# Reshaping an antibody's contacts with a glycerol operon regulator

The starting design is an antibody Fv modelled against a largely helical face of the glycerol operon regulatory protein from Micrococcaceae, possibly a single domain of it.

Target: MTEPRRSSVQSVERALALIEVVASRGGAATLSELSSVTDLPAATVHRLLRTLITSGYLVQMQDRRYGLSDKLVPIGDAAARRNRL

Starting design: VH: EVQLVESGGGLVQPGGSLRLSCVASGLTFDGYVVSWVRQAPGKGLEWVSAIIDDADVIYYSDSVKGRFTISRDSSMNTLYLQMDSLRVEDTAVYFCARGGDDDVGDDGDGTDAFAYWGQGTLVTVSS VL: QSVVTQPPSVSAAPGQKVTISCSGGSFSNPYYDVSWYQQLPGTAPKLLIYDDNKRPSGIPDRFSGSKSGTSATLDITGLQTGDEADYYCGTAKGSTLSWVFGGGTKLTVL

A model of the two together, with the target as the first chain:
Amino acid sequence: MTEPRRSSVQSVERALALIEVVASRGGAATLSELSSVTDLPAATVHRLLRTLITSGYLVQMQDRRYGLSDKLVPIGDAAARRNRL
Amino acid sequence: EVQLVESGGGLVQPGGSLRLSCVASGLTFDGYVVSWVRQAPGKGLEWVSAIIDDADVIYYSDSVKGRFTISRDSSMNTLYLQMDSLRVEDTAVYFCARGGDDDVGDDGDGTDAFAYWGQGTLVTVSS
Amino acid sequence: QSVVTQPPSVSAAPGQKVTISCSGGSFSNPYYDVSWYQQLPGTAPKLLIYDDNKRPSGIPDRFSGSKSGTSATLDITGLQTGDEADYYCGTAKGSTLSWVFGGGTKLTVL
């Protein structure tokens, strides 16, 4: 059936979308850029970014931009190896 | 115990200035959206301004933009509102409010909603 | 900018149910959650409902919220005289930190 909007499924989709937007913008983005591109309230994006940082998937850079963490490198390498079968 | 305590309200003439403070105890402002919300006598709630300190993000309502300045002092766990060029229509109780986190509900996701409120400080602008 | 509209007053007898409505164009966007606040006379607002229909810890289940289309509602069942208060709905405004509240609804328990 249709996916309920109010579940933690939505939060996962939003968090993954943020990682993808950061990647598409050269590996770093500001809060304002991320909220504008995703059309989400800035407070919502900020809470998701905090979770992504505490989970180790993003880092906050000294210029306050949000960047991809090096944790993503081995994850991507593992995915690439499996696909070459 | 969790408390937000506003201070700095008072009587001022039109064109004057006031600086409001809000001190948090039992919770931190660091890493949260912190806002000023006002309520004119007998009227509803009006959002005024908000700040996320760690993201260098500040917003103002159109009614106060250019006259009010929101700021933070993280060493004192304090929120400020500098109010300049005050008008009679700025007369209100000014509340300090903070967004929620996993401490608001059972699901741990947090919320944009104003989970914590101070008791307010009255600003009266009149001749 | 966005307008959020509430009726100015509602009333019901003790023990009854009341529904307070709130309408706003942004409510049809599933990422713009509605929250509700109770303000007892002479006090600060208190968060009553967040994320359209969730209750903070300590809020009894006789308070419930819902959102459909451009409309949100707060239902209060088993009305008590202590529920006389002003009730506000609110939501984020745009992709900023801006916020908008409804004009408030005064609940009278007769």
């Amino acid at each position: 059936m249709t996916e309920p909007r109010r579940s933690s499924v939505q939060s996962v989709e939003r968090a993954l979308a943020l990682i993808e937007v950061v990647a598409s913008r050269g590996g770093a983005a500001t809060l304002s850029e991320l909220s504008s591109v995703t059309d989400l309230p800035a407070a919502t994006v900020h809470r998701l970014l905090r979770t992504l940082i505490t989970s180790g998937y993003l880092v906050q850079m000294q210029d306050r931009r949000y960047g991809l963490s090096d944790k993503l490198v081995p994850i991507g390498d593992a995915a690439a190896r499996r696909n070459r079968l | 115990e969790v408390q937000l305590v506003e201070s700095g309200g008072g009587l001022v003439q039109p064109g004057g200035s006031l600086r409001l403070s809000c001190v948090a105890s039992g919770l931190t402002f660091d890493g949260y959206v912190v806002s000023w919300v006002r309520q004119a006598p007998g009227k509803g709630l009006e959002w005024v301004s908000a700040i996320i300190d760690d993201a260098d993000v500040i917003y103002y309502s159109d009614s106060v933009k250019g006259r009010f300045t929101i700021s933070r002092d993280s060493s004192m766990n304090t929120l400020y509102l500098q109010m300049d060029s005050l008008r009679v229509e700025d007369t209100a109780v000014y509340f300090c409010a903070r967004g929620g986190d996993d401490d608001v509900g059972d699901d741990g996701d947090g919320t944009d909603a104003f989970a914590y409120w101070g008791q307010g400080t009255l600003v009266t602008v009149s001749s | 900018q966005s307008v959020v509209t509430q009726p100015p007053s509602v009333s019901a007898a003790p023990g009854q149910k009341v529904t307070i409505s709130c309408s706003g164009g942004s409510f049809s966007n599933p990422y713009y959650d509605v929250s509700w606040y109770q303000q007892l006379p002479g006090t600060a607002p208190k968060l009553l409902i967040y994320d359209d229909n969730k209750r903070p810890s300590g809020i009894p289940d006789r308070f419930s919220g819902s959102k459909s289309g451009t409309s949100a509602t707060l239902d209060i069942t088993g009305l008590q005289t202590g529920d006389e208060a002003d009730y506000y709905c609110g939501t984020a405004k745009g992709s900023t930190l801006s916020w908008v509240f409804g004009g408030g609804t005064k609940l009278t328990v007769l």

Numbering is sequential along each chain, and antibody residues are marked VH or VL. CDR-H1 meets target R50, CDR-H2 spans L31, H46, Q60 and R64, and CDR-H3 reaches A43, T44 and R47. The light chain covers target R14, S35 and L40 through A43.

All structures and binding outcomes here come from computation, not experiment. Each design is compared with the baseline, the best design so far.

## VH D53->E, A55->L and D112->N

VH D53 hydrogen-bonds through its backbone to target R64, and VH A55 rests on L31. VH D112 packs against target A43 and T44, hydrogen-bonds to T44 and forms a salt bridge with R47. What follows from replacing all three?

Prediction: The design underperforms in silico, with no reliable pose. Asparagine cannot form the salt bridge, which may contribute.

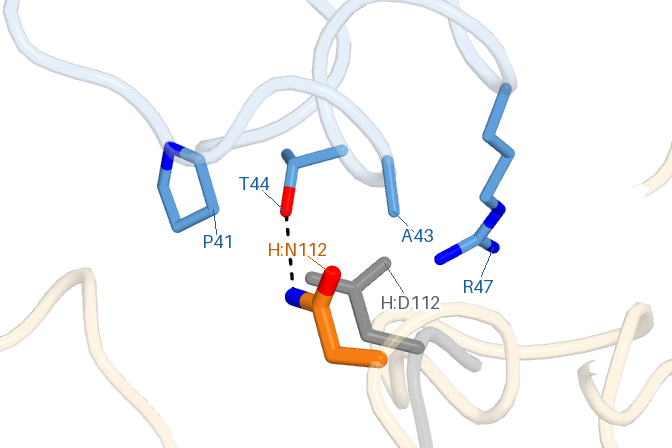
VH D112->N near target T44 and R47, with the old side chain gray, the new one orange and target residues blue. Each close-up shows one of several predicted models, with close polar atoms joined by dashes; some don't hold up in repeat predictions, and the text doesn't count them.

## VH Y32->E, VH D112->E and VL T96->W

VH Y32 lies against target R50, VH D112 holds T44 and R47, and VL T96 makes a backbone hydrogen bond with A42. How do two glutamates and a tryptophan fare?

Prediction: This design is predicted to bind far more weakly, and its placement is uncertain. Glutamate keeps the charge at VH 112 but may be too long, or tryptophan may crowd CDR-L3.

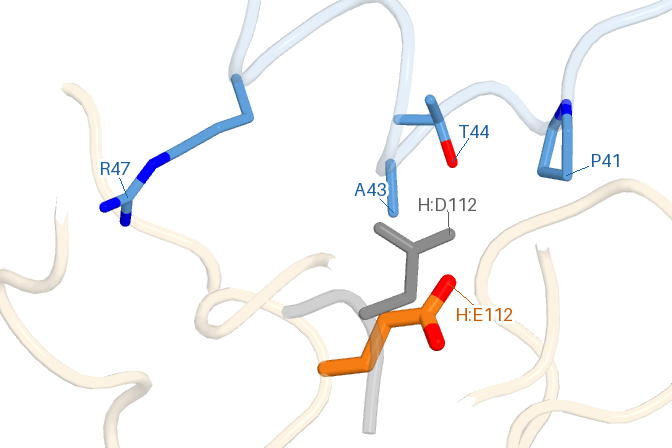
VH D112->E beside target A43, T44 and R47.

## VH V33->G and D54->N

VH V33 packs against target A43, while VH D54 hydrogen-bonds to H46 and, through its backbone, to Q60 and R64. What if one loses its side chain and the other its charge?

Prediction: The pair underperforms badly in silico, without a dependable pose. Lost packing on target A43 is one possible cause.

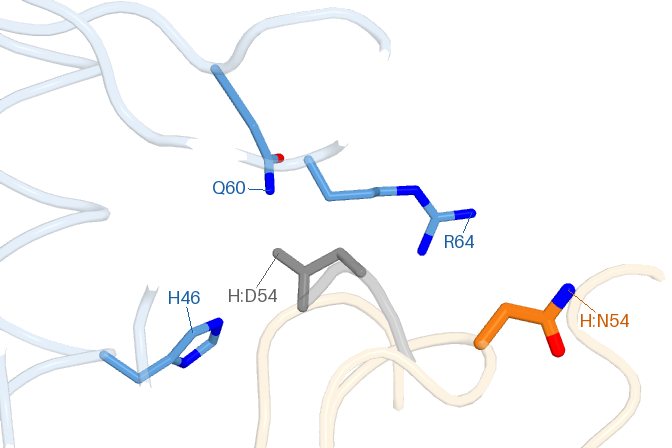
VH D54->N, laid onto the baseline pose, near target H46, Q60 and R64.

## VH D101->S, VH D112->W and VL P30->T

VH D101 has no steady contact, VH D112 engages target T44 and R47, and VL P30 only grazes R14. How does this combination compare?

Prediction: It is predicted to bind more weakly, and no clear binding mode emerges. Tryptophan at VH 112 is the natural suspect, putting an uncharged ring in a polar site.

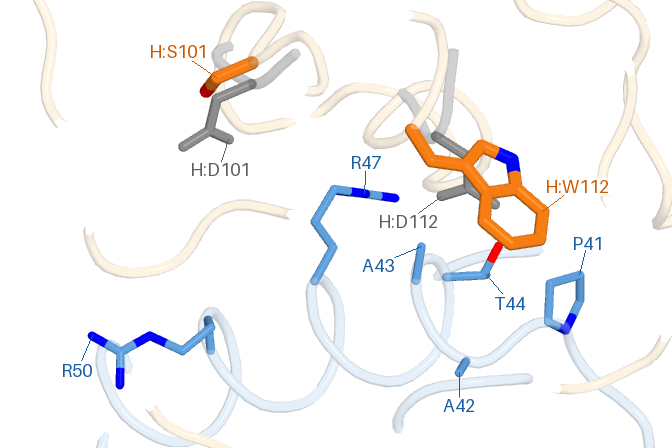
VH D112->W and D101->S with target T44, R47 and R50.

## VH D56->M, VH D112->H and VL Y32->T

VH D56 and D112 form salt bridges with target R64 and R47 respectively, and VL Y32 leans on P41. What do these replacements bring?

Prediction: The design underperforms by a wide margin in silico and cannot be placed confidently. Removing two acidic partners of target arginines probably contributes.

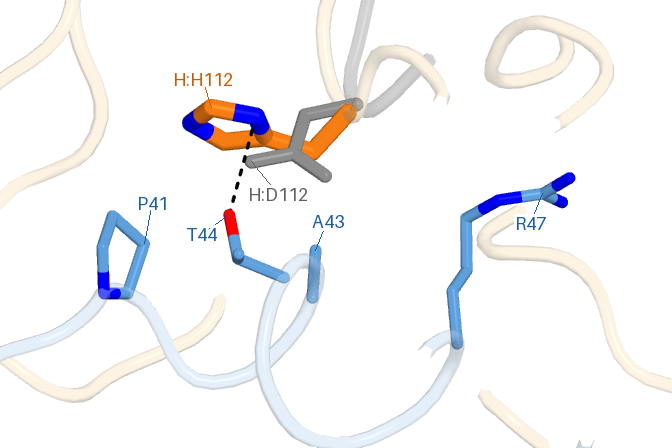
VH D112->H near target T44 and R47.

## VL P30->Y, A92->Y and T96->I

VL P30 brushes target R14, VL A92 sits against P41, and VL T96 shares a backbone hydrogen bond with A42. How do larger side chains do here?

Prediction: They underperform in silico. The pose is unresolved, so crowding near target P41 and A42 is only a guess.

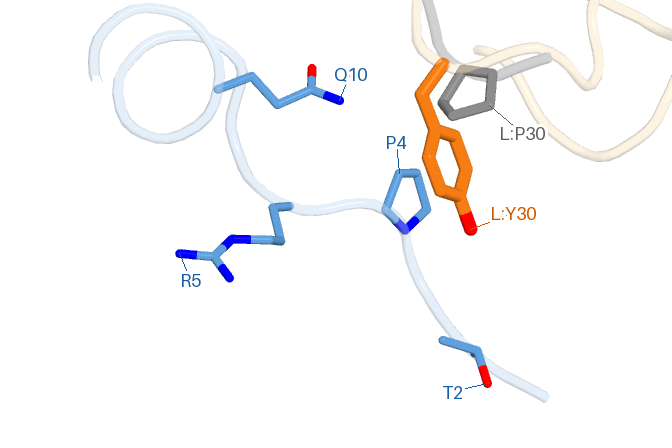
VL P30->Y with target T2, P4, R5 and Q10.

## VH D56->Y and VL S95->G

VH D56 pairs with target R64, while VL S95 packs against S35 and hydrogen-bonds to it through the backbone. What happens with tyrosine and glycine?

Prediction: Binding is predicted to be much weaker, with no trustworthy pose. Tyrosine forfeits the salt bridge, and glycine may loosen CDR-L3.

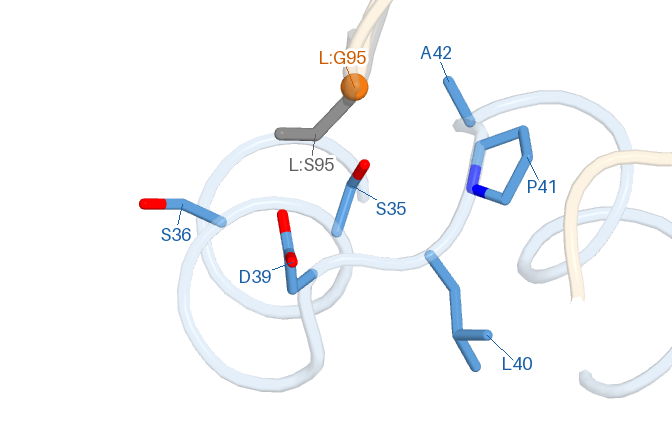
VL S95->G beside target S35, D39 and L40.

## VL Y31->W, Y32->V and L97->F

VL Y31 packs against target R14 and L40, VL Y32 against P41, and VL L97 against A42 and A43. What does a more hydrophobic set do?

Prediction: It underperforms severely in silico and finds no convincing position. The new shapes may fit this partly charged surface poorly.

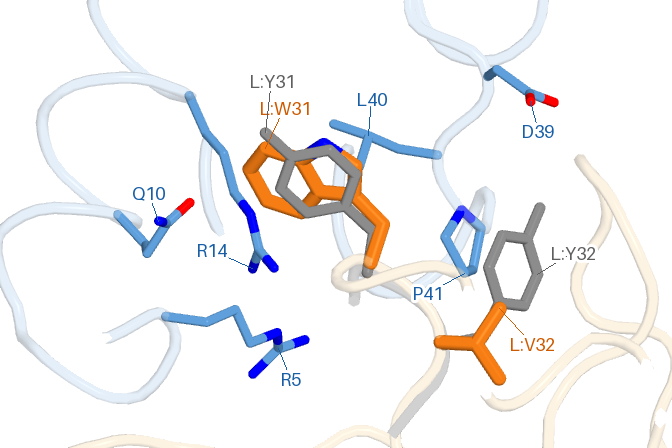
VL Y31->W and Y32->V, laid onto the baseline pose, near target R14, D39, L40 and P41.

## VH D54->Q, D56->E and D112->Y

These aspartates contact target H46, R64 and R47 respectively, among other residues. What comes of lengthening all three?

Prediction: The result is predicted to bind far more weakly, and its orientation is unclear. Two negative charges disappear from a basic surface, a plausible cost.

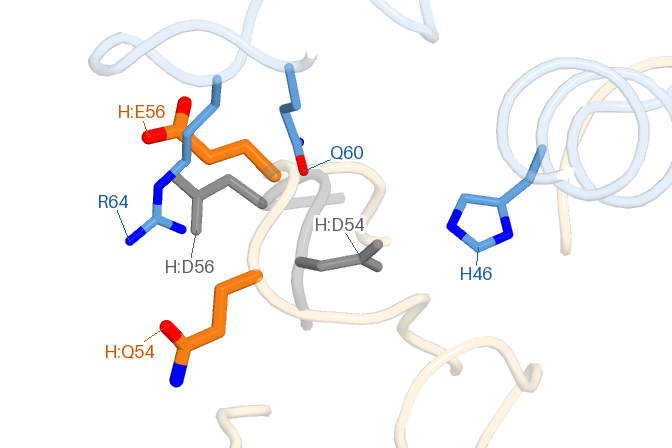
VH D54->Q and D56->E near target H46, Q60 and R64.

## VH D112->N and VL Y32->V

VH D112 grips target T44 and R47, and VL Y32 covers P41. How do these two previously tried replacements behave together?

Prediction: They underperform in silico, leaving the pose in doubt. Both designs with VH N112 lose ground, suggesting that the charge matters, though neither isolates it.

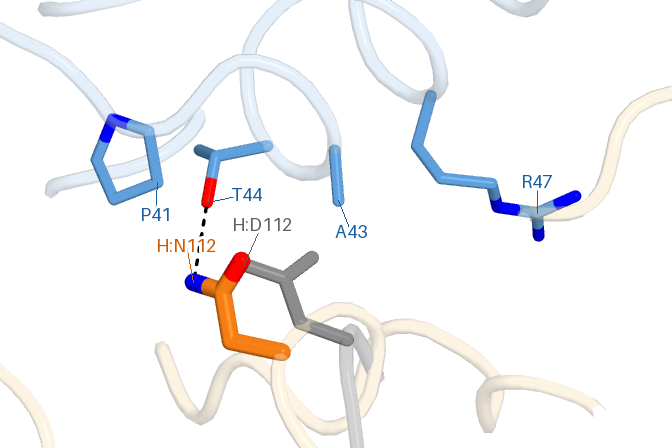
VH D112->N with target P41, T44 and R47.

## VH T111->I and VL G94->P

VH T111 makes only glancing contact with target R47, as does VL G94 with P41. What is the effect of changing these peripheral residues?

Prediction: The design is predicted to bind more weakly and lacks a settled pose. Such faint contacts do not explain the loss, but proline could distort CDR-L3.

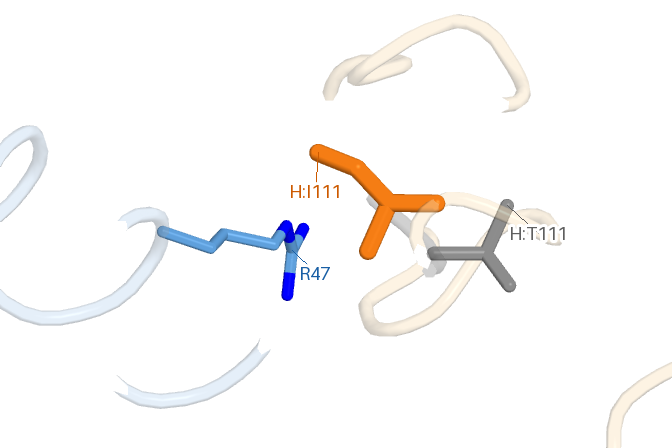
VH T111->I beside target R47.

## VL Y32->R and S95->T

VL Y32 rests on target P41, and VL S95 contacts S35. What do a positive charge and an extra methyl group change?

Prediction: This design outperforms the baseline in silico and replaces it. VL R32 forms a salt bridge with target D39 and hydrogen-bonds to its backbone. VL T95 packs against S35, D39 and L40 and makes a backbone hydrogen bond with A42. VL N29 and Y31 also reach D39, while VH A55 leaves L31. Engaging the acidic loop likely helps, though the two replacements cannot be separated.

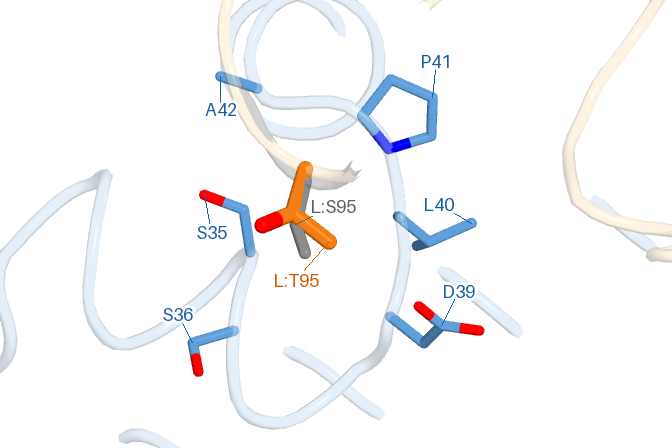
VL S95->T among target S35, D39, L40 and A42.

## VH D54->G, VL Y31->D and VL T95->S

VH D54 hydrogen-bonds to target H46, Q60 and R64. VL Y31 packs against R14, D39 and L40, and VL T95 contacts S35, D39, L40 and A42. How do smaller residues compare?

Prediction: They underperform in silico. VL D31 gains a salt bridge with target R14 and VL S95 hydrogen-bonds to S35 and D39, but VH G54 scarcely reaches R64. The lost VH 54 bonds and reduced packing may outweigh the gains.

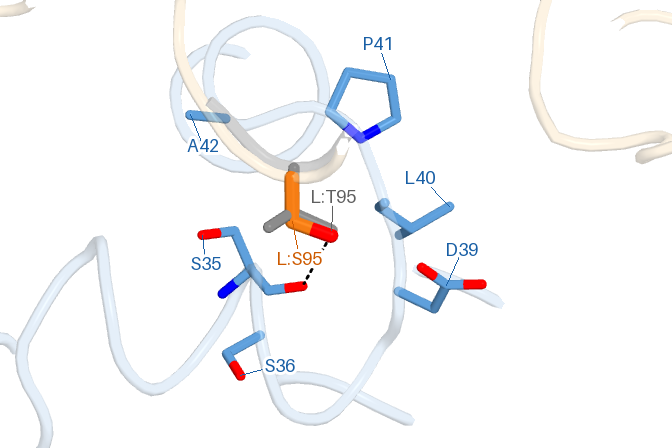
VL T95->S near target S35, D39 and L40.

## VL A92->V and T95->M

VL A92 touches target P41, and VL T95 nestles along S35, D39 and L40. What happens when both grow?

Prediction: Much weaker binding is predicted, with no firm placement. Valine may crowd target P41, or methionine may suit the polar loop poorly.

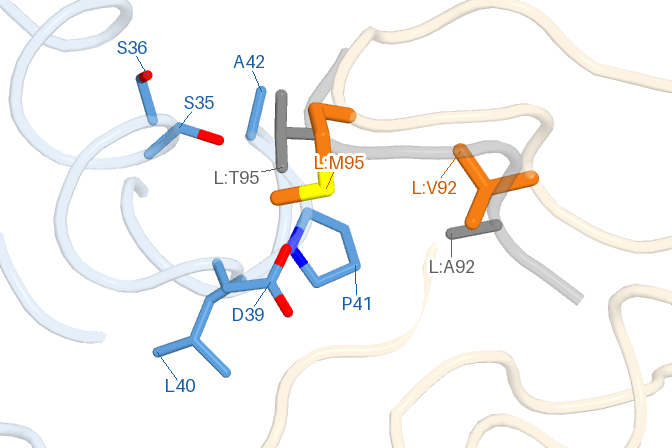
VL T95->M and A92->V near target S35, L40 and P41.

## VH G31->D, Y32->E and G99->R

VH G31 hydrogen-bonds through its backbone to target R50, VH Y32 packs against R50, and VH G99 has no steady contact. What do three new charges do?

Prediction: The design is predicted to bind far more tightly and becomes the baseline. VH D31, E32 and D102 all form salt bridges with target R50, and VH D31 hydrogen-bonds to H46. VH R99 hydrogen-bonds to H46 and the A43 backbone, despite the like charges of R47 and R50 nearby. VH Y59 gains a bond to target S32, while VH D54 loses its bond to H46.

The surrounding acids probably offset the repulsion. VH Y32->E also appeared in a much weaker predicted design, so its companions evidently matter.

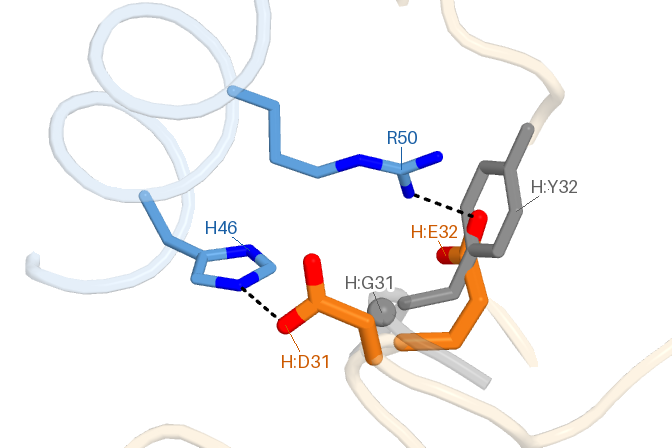
VH G31->D and Y32->E beside target H46 and R50.

## VH R99->T and VL T95->Y

VH R99 bonds to target A43 and H46 amid positive charges, while VL T95 contacts S35, S36, D39, L40 and A42. How do threonine and tyrosine perform?

Prediction: They underperform sharply in silico. VH T99 makes no steady contact, and VH Y59 lets go of target S32. VL Y95 hydrogen-bonds to D39 but gives up L40 and A42. The arginine's bonds may be worth its repulsion, although either replacement could cause the drop.

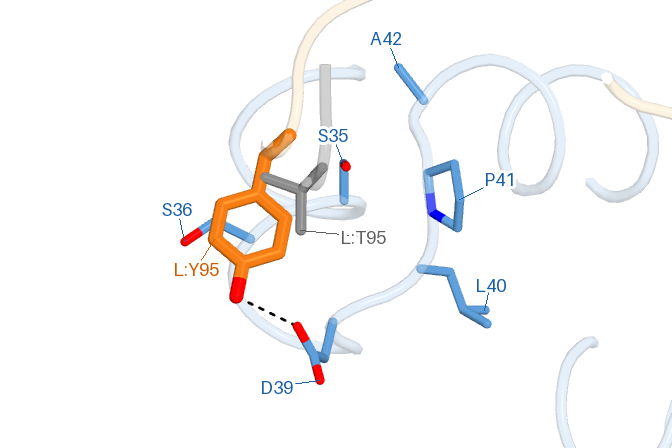
VL T95->Y with target S35, S36, D39 and L40.

## VH D112->R and VL L97->R

VH D112 pairs with target R47 and T44, and VL L97 packs against A42 and A43. What do arginines bring here?

Prediction: The design is predicted to bind far more weakly, and its pose is unreliable. One arginine likely repels target R47, while the other puts charge against two alanines.

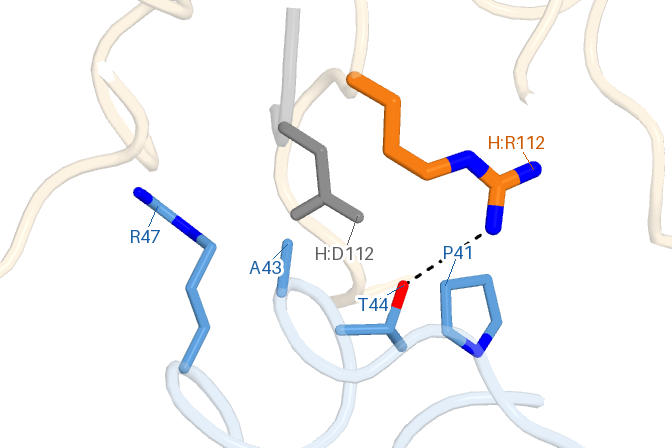
VH D112->R near target T44 and R47.

## VL Y31->N and S98->D

VL Y31 lies across target R14, D39 and L40, whereas VL S98 has no steady contact. How do asparagine and aspartate compare?

Prediction: The pair outperforms the baseline in silico and is kept. VL N31 hydrogen-bonds to target R14 and the D39 backbone while still packing against D39 and L40. A neutral amide may suit this spot between opposite charges. VL D98 makes no steady contact, but an indirect contribution remains possible.

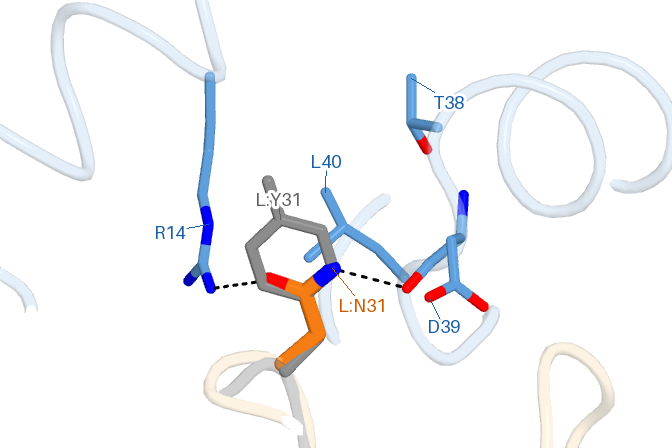
VL Y31->N among target R14, D39 and L40.

## The resulting design

The best design carries VH G31->D, Y32->E and G99->R with VL Y31->N, Y32->R, S95->T and S98->D. It is predicted to bind far more tightly than the start, with a confidently modelled interface.

Final design: VH: EVQLVESGGGLVQPGGSLRLSCVASGLTFDDEVVSWVRQAPGKGLEWVSAIIDDADVIYYSDSVKGRFTISRDSSMNTLYLQMDSLRVEDTAVYFCARRGDDDVGDDGDGTDAFAYWGQGTLVTVSS VL: QSVVTQPPSVSAAPGQKVTISCSGGSFSNPNRDVSWYQQLPGTAPKLLIYDDNKRPSGIPDRFSGSKSGTSATLDITGLQTGDEADYYCGTAKGTTLDWVFGGGTKLTVL

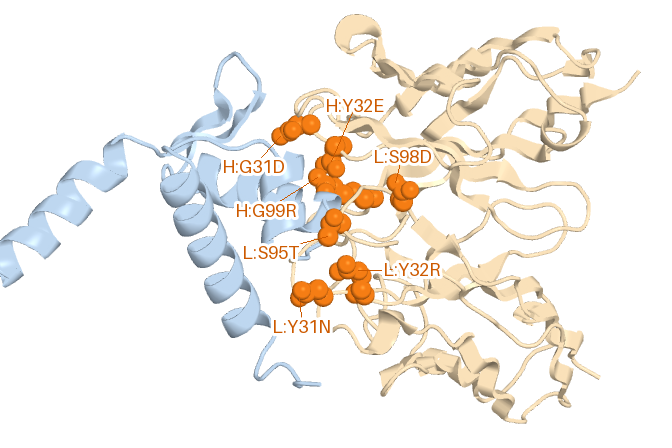
The whole final complex, with the target pale blue, the antibody pale orange and side chains that differ from the start as orange spheres.

## What this target wants from a binder

Because replacements came in groups, individual preferences are inferences. Around target H46, R47 and R50, the predictions favor acids at VH 31, 32 and 112, with arginine at VH 99 reaching H46 and the A43 backbone. Every design that replaces VH D112 underperforms in silico, as does every one that replaces VH D54 or D56 near target Q60 and R64.

Around target D39, they favor arginine at VL 32 for the salt bridge, asparagine at VL 31 to link R14 with the loop backbone, and threonine at VL 95 to pack along S35 and L40 while bonding to A42.

Target P41 through A43 appear to suit the modest nonpolar side chains of VL A92, VL L97 and VH V33. The predictions argue against bulky residues in CDR-L3, glycine in place of contacting side chains, and any change to the short acid that joins target T44 and R47.